The target was the DUF2977 domain-containing protein of Staphylococcus equorum.

Target sequence: MKIKLNETNEITDYARVGNIVGSIDITDEELPYNFFSEFHPRKFIYDQKLGIIENNNFELHSDFERNNISGAENQIEVIKKQVDEVFKTYSERIKKIEDTLGIKSNS

Starting minibinder sequence: SPKLKIPKENVTVLVRPPEDPKEDTNIIIVIIKEVDGEGEDVIEVEELAQIVIDVIKENINTANIIKLKIEASPDVAEIVLELLKPIKEFLDSQ

This is the structural model for those sequences.
């Protein structure tokens, strides 16, 4: 997989598949056990001697902390709406193409 | 039935920060392109779907944007959407 570092060696991005410009290759064995479950930009750093470790100076912004209880519920609903719209859009495109070509007559 | 495979060069599954540094949220980007071609480095679509599901579950509390794009024939897009249905079930359970 790929990770991207900022100027202070903090991990900002990761890719499970594909590439990120300016990224480096790492193996899953190089990751802390909590990397995926607890990922935030800048929460982890790449240290040449210790490998990938948690950033002791990591803090969430105060606005995120205030909204965390209520904001997490709103974020899930936003993501749900986006996913539902994607599924709807592609299902409608598929149906239009099938109707136009006369494929799979509806019963 | 044969397993559908997609060249890894046509696939993106990544997590990145927003452009605004004051936001502590993440953006999930999933791009799946089926193009005519014979890449040797491939991923089975079932494995890819499971990776996408895992990334969404792992980042659900920190992401407020998902960009999910499927550029494929209707038949392949239908297969991918069916394999991604567990995402809808997961989101409904939250």
């Amino acid at each position: 997989m790929k990770i991207k570092l900022n100027e202070t060696n903090e991990i900002t991005d990761y890719a499970r598949v594909g590439n990120i410009v300016g990224s480096i290759d790492i193996t899953d064995e190089e990751l802390p056990y909590n990397f995926f479950s607890e990922f935030h930009p800048r929460k982890f750093i790449y240290d040449q001697k210790l490998g990938i470790i948690e950033n002791n100076n990591f803090e969430l912004h105060s606005d995120f902390e205030r909204n965390n209880i209520s904001g997490a519920e709103n974020q899930i609903e936003v993501i749900k709406k986006q996913v539902d719209e994607v599924f709807k859009t592609y299902s409608e495109r598929i149906k239009k193409i099938e109707d136009t070509l006369g494929i799979k007559s509806n019963s | 039935s044969p397993k559908l495979k997609i060249p890894k060069e046509n696939v993106t599954v990544l997590v990145r920060p927003p452009e605004d540094p004051k936001e502590d949220t993440n953006i999930i980007i999933v791009i799946i392109k089926e193009v005519d071609g014979e890449g040797e480095d491939v991923i089975e679509v079932e494995e890819l779907a499971q990776i996408v599901i895992d990334v969404i579950k792992e980042n659900i509390n920190t992401a407020n944007i998902i960009k999910l794009k499927i550029e494929a024939s209707p038949d392949v897009a239908e297969i991918v959407l069916e394999l991604l249905k567990p995402i809808k079930e997961f989101l409904d359970s939250q």

All structures and binding outcomes described here were computed predictions, not measurements.

The first variant, E78Q, scored about level with the starting design, which remained the reference. In the binder's second helix, E78 had sat near the like charge of target E98, whereas Q78 rested against target I94. Removing the apparent repulsion brought no net benefit.

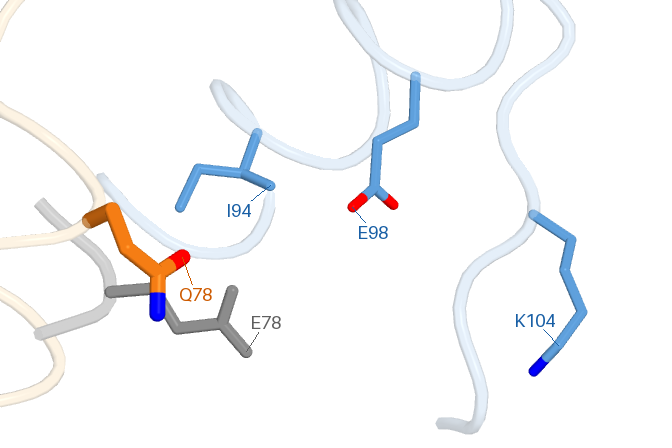
E78Q, with the old side chain in gray, the new one in orange, and target I94, E98 and K104 in blue. These views use one predicted model apiece and draw its polar contacts as dashes; the text goes by what most predictions agree on, which may be fewer bonds.

D20N+I65L left predicted binding essentially unchanged and was not kept. Both swaps lay in binder loops. Position 20 made no lasting target contact in either form, and L65, like the isoleucine before it, only grazed target I79 and Q82.

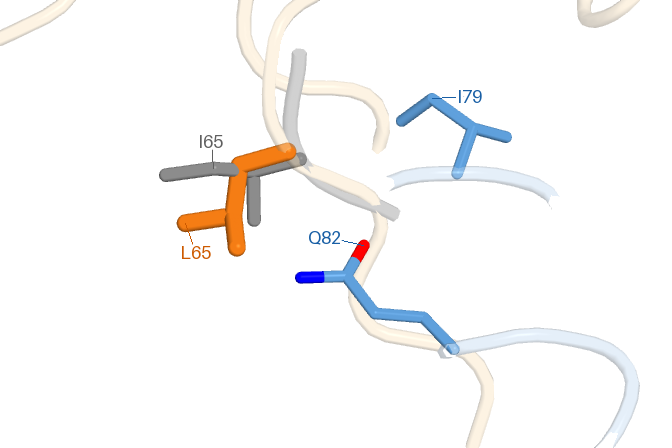
I65L beside target I79 and Q82.

P74A+L84S was predicted to bind far worse. The binder's loop residue P74 had leaned on target I97, and L84 in the second helix had brushed target F87. The variant could not be placed reliably on the target. Lost loop rigidity or lost hydrophobic surface could have been responsible, but neither swap was tested alone.

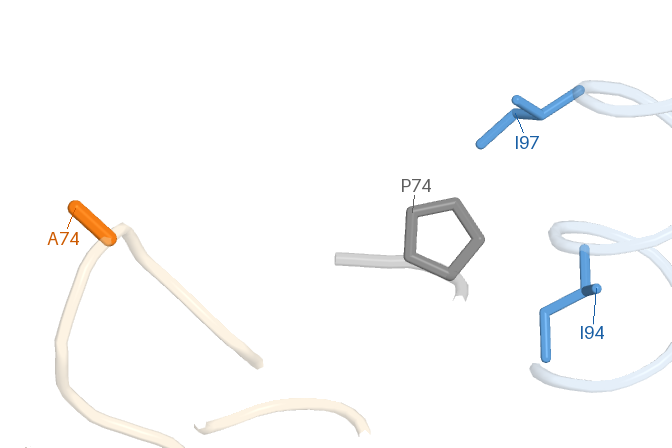
P74A, overlaid on the reference pose, near target I94 and I97.

With N26R, the design scored about the same, and the reference stood. This binder strand position kept its packing against target P41, while arginine added packing and a hydrogen bond with target H40. The extra contacts did not translate into an advantage.

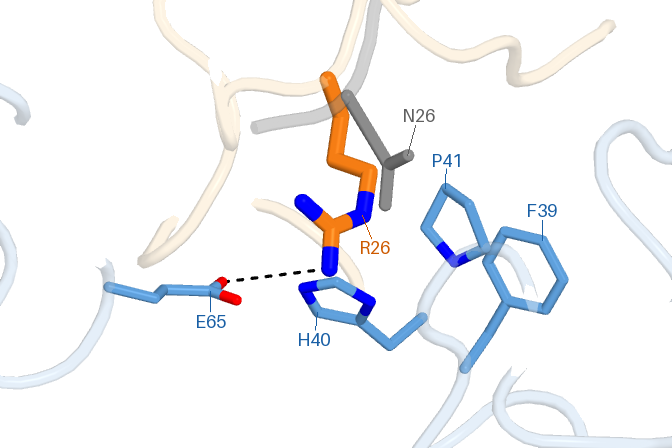
N26R with target F39, H40, P41 and E65.

K88L was predicted to destabilize the complex severely. From the binder's second helix, K88 had formed a salt bridge with target D84 and lain against target F87. Leucine offered hydrocarbon without a charge, and no dependable binding arrangement emerged, suggesting that the salt bridge mattered.

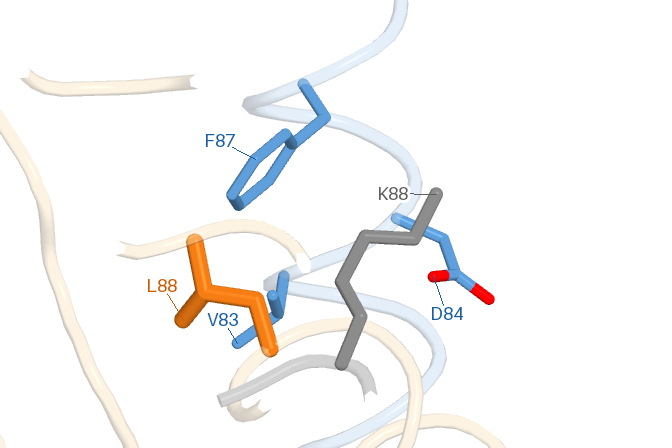
K88L, overlaid on the reference pose, with target V83, D84 and F87.

I66D+E78D scored far below the reference and left the binder's placement uncertain. Binder I66 had nestled among target I79, Q82 and V83, a largely hydrophobic patch where burying a carboxylate would probably be costly. E78D kept the negative charge that had faced target E98, although its contribution could not be separated.

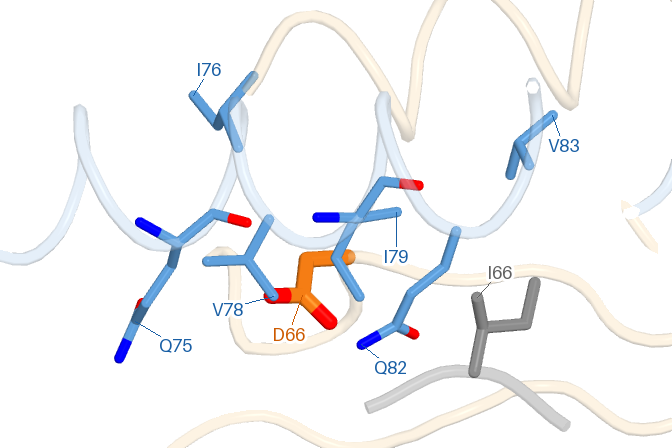
I66D, overlaid on the reference pose, near target I79, Q82 and V83.

K88R was predicted to bind about as well as the reference and was not adopted. Arginine preserved both the salt bridge to target D84 and the packing on target F87. Set beside the leucine result, this suggested that the site needed a long, positively charged side chain.

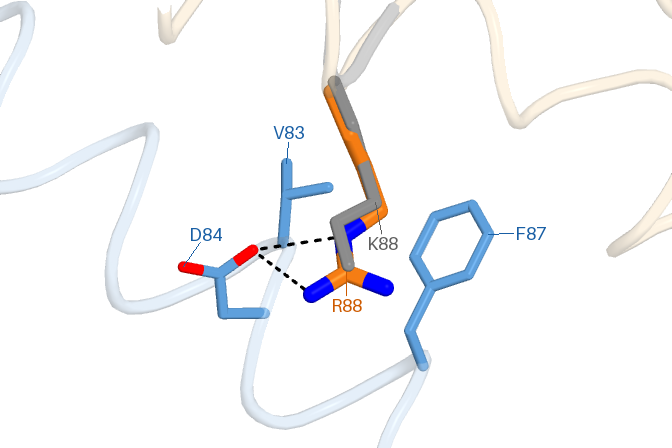
K88R with target V83, D84 and F87.

T25L made no appreciable difference to predicted binding and was set aside. The binder's loop threonine had only skimmed target F64 and Q75, and leucine packed against both. However, binder D24 and N64 lost hydrogen bonds to target H61 and Q82, respectively, which may have offset the gain.

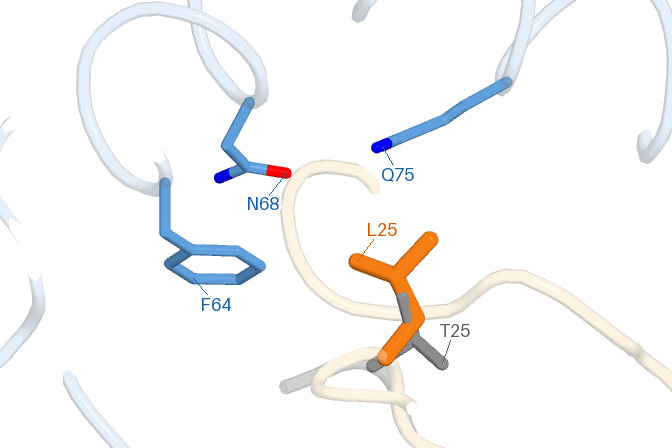
T25L near target F64, N68 and Q75.

T25G was predicted to bind more tightly and became the reference. In place of threonine's glancing contacts, the G25 backbone hydrogen-bonded to target H40, and neighboring binder D24 also settled against H40. Binder N64 lost its backbone bond to target Q82. Glycine's small size and conformational freedom probably let the loop approach H40 in a way that threonine and leucine did not.

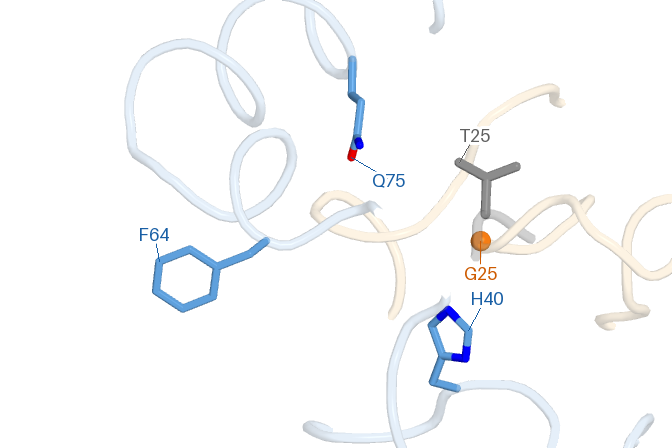
T25G with target H40, F64 and Q75.

I65L+K67G scored above the T25G reference, and both swaps were carried forward with it. Where binder I65 had made only slight contact, L65 packed against target I79 and hydrogen-bonded through its backbone to target Q75. In the adjoining binder strand, K67 had lacked a steady partner, and G67 just reached target I79 and Q82.

Relative to the starting design, this segment had slid along the target helix. Binder L68 had moved from target V86 to I79, binder I70 from target Y90 to V86, and binder I66 onto target F64. Because I65L had been neutral alongside D20N, glycine may have enabled the shift, but K67G was never tested alone.

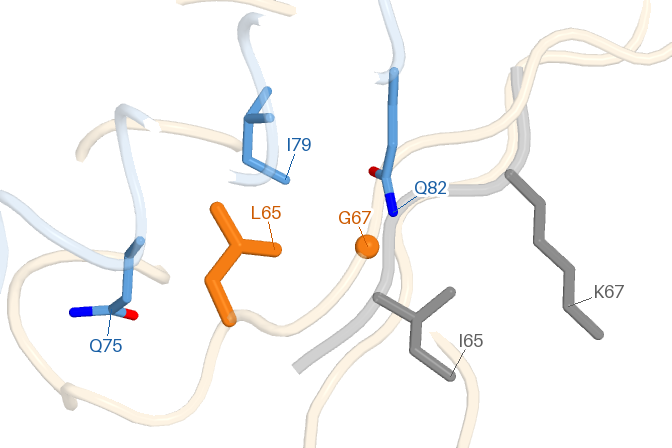
I65L+K67G with target Q75, I79 and Q82, the old binder overlaid on the new pose.

E58M+A63D was predicted to bind far more weakly than this new reference. In the binder's first helix, E58 had paired with the charge of target R16 and packed on target F36, while loop residue A63 had lightly touched target F64, N68 and Q75. The variant gave no trustworthy model of the complex, leaving both the lost salt bridge and the added aspartate as possible causes.

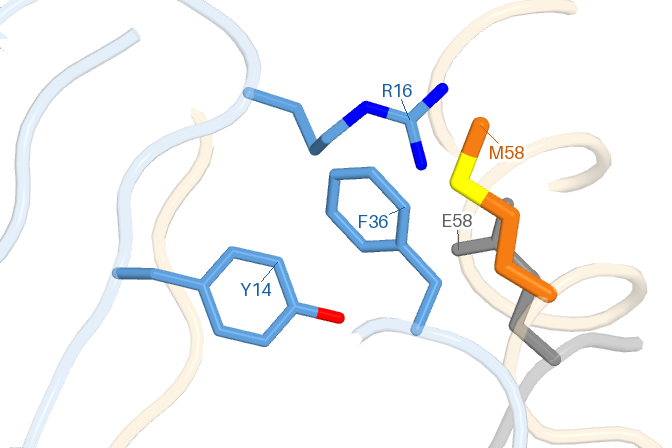
E58M, overlaid on the reference pose, with target Y14, R16 and F36.

P17R+T62S scored below the reference. The binder's loop residue 17 still contacted target T12 and P41. In the first helix, S62 kept threonine's contact with target E38 but traded packing on target S37 for a bond between backbones. Losses elsewhere may have mattered more: binder V11 left target V17, binder K22 lost its bond to target H61, and binder D24 lost a salt bridge to target R42.

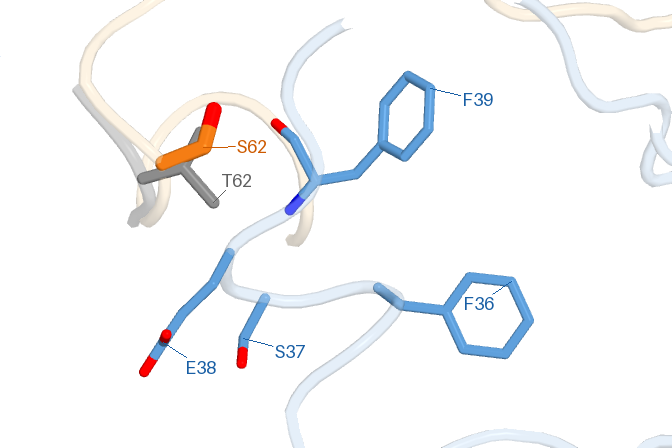
T62S beside target F36, S37, E38 and F39.

For D24P+A77K, the prediction was a greatly destabilized complex. Binder D24 had tied its loop to target R42 by a salt bridge and to target H61 by hydrogen bonds, whereas proline retained only packing on target H61 and F64. In the binder's second helix, A77 had fitted against target Y90 and I94, but lysine found no stable contact. Either loss could have contributed.

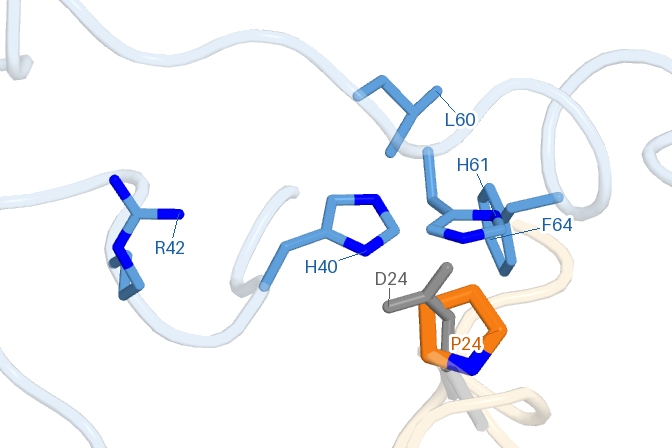
D24P among target H40, R42, L60, H61 and F64.

K88Q was predicted to bind much worse. Binder K88 had lain across target V83 and F87 while pairing with target D84, and the glutamine variant had no well-defined placement. With both neutral replacements faring badly and arginine tolerated, positive charge appeared to be the requirement, and polarity alone seemed insufficient.

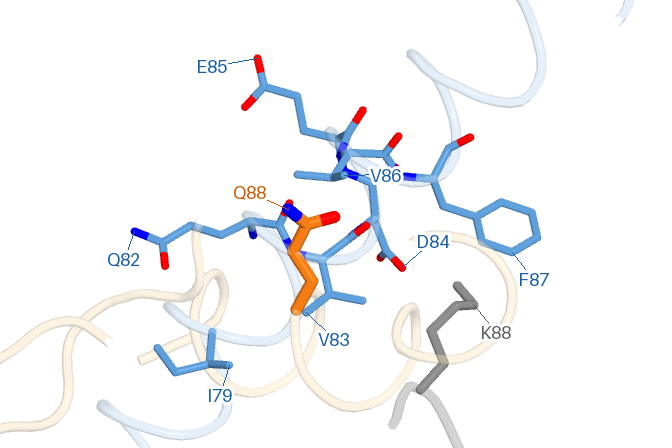
K88Q, overlaid on the reference pose, near target V83, D84 and F87.

E58M+L68I scored on a par with the reference and was not retained. Binder M58 kept contact with target F36 but gave up the salt bridge to target R16. Binder I68 preserved leucine's packing on target I79 and backbone bond to target Q82, and also reached target V83. The tolerance of methionine here pointed to A63D as the likelier problem in E58M+A63D, unless L68I had compensated.

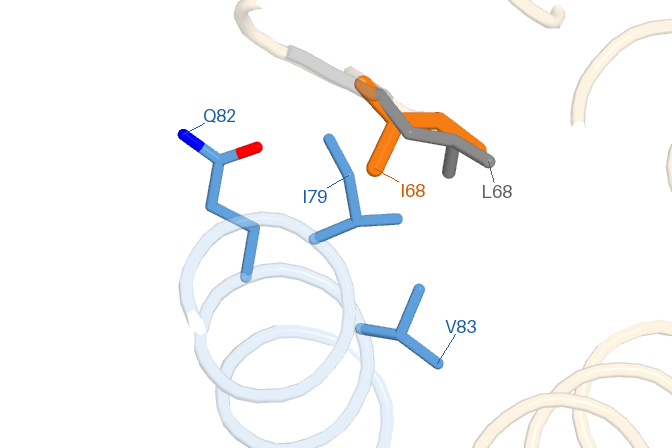
L68I with target I79, Q82 and V83.

L91Q was predicted to bind more weakly. In the binder's second helix, L91 had rested on target I79, K80 and V83, while glutamine merely brushed target I76 and K80. A polar amide probably suited this hydrocarbon surface poorly. Polar contacts elsewhere also disappeared, including the bond from binder N59 to target Y14.

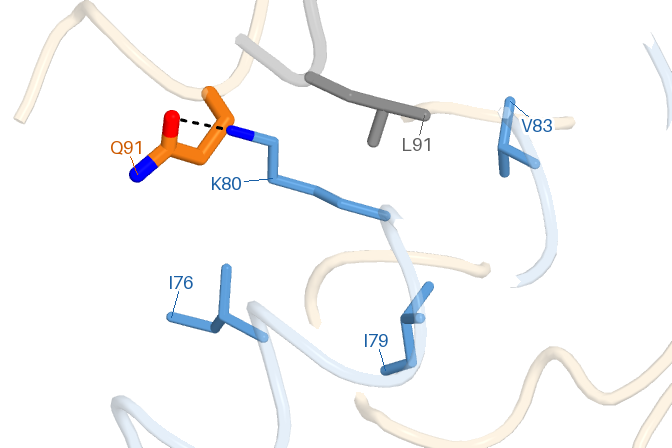
L91Q near target I76, I79, K80 and V83.

V15E scored far below the reference. In the binder's second strand, V15 had paired its backbone with target Y14 and packed against target Y14 and F39. Glutamate still touched and hydrogen-bonded to Y14, but lost the backbone pairing and the F39 contact. Binder P17, K22 and D24 also lost contacts, suggesting that a charge at this aromatic site disturbed both the strand and the following loop.

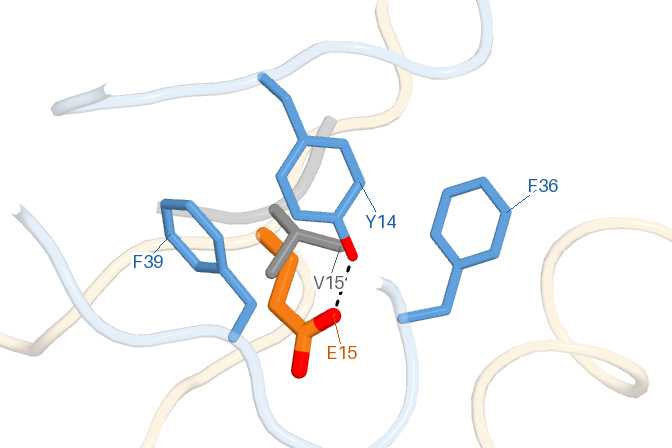
V15E with target Y14, F36 and F39.

The best design was T25G+I65L+K67G, which was predicted to bind far better than the start and had a confidently modeled interface.

Final sequence: SPKLKIPKENVTVLVRPPEDPKEDGNIIIVIIKEVDGEGEDVIEVEELAQIVIDVIKENINTANLIGLKIEASPDVAEIVLELLKPIKEFLDSQ

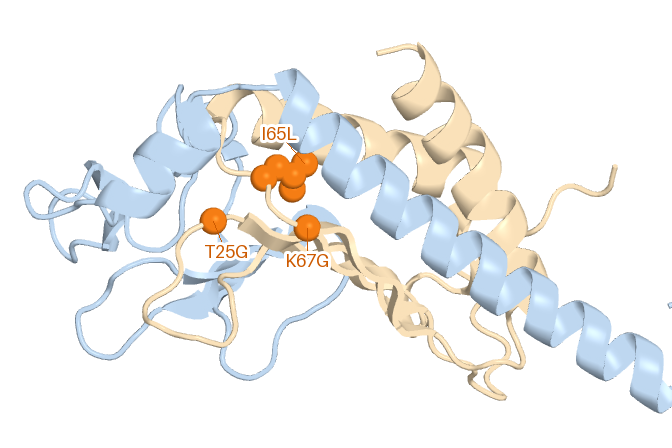
The whole final complex, with the target in pale blue, the binder in pale orange and the T25G+I65L+K67G positions as orange spheres.

Overall, the predictions favored a binder that held the target's strand, loops and long helix together. Binder V13 and V15 paired with the target strand between Y14 and V17, and a nonpolar side chain suited position 15. At the target loops, the favored arrangement was an aspartate at binder position 24, facing target R42 and H61, followed by a glycine whose backbone could reach target H40.

Along the target helix, the predictions favored binder L65 together with G67, hydrophobic side chains at binder positions 68 and 91 against target I79, and lysine or arginine at binder position 88 opposite target D84. They disfavored neutralizing position 88, placing glutamate at 15 or making 91 polar. With less certainty, because these swaps came in pairs, they also argued against proline at 24, aspartate at 63 or 66, lysine at 77, P74A+L84S and P17R+T62S.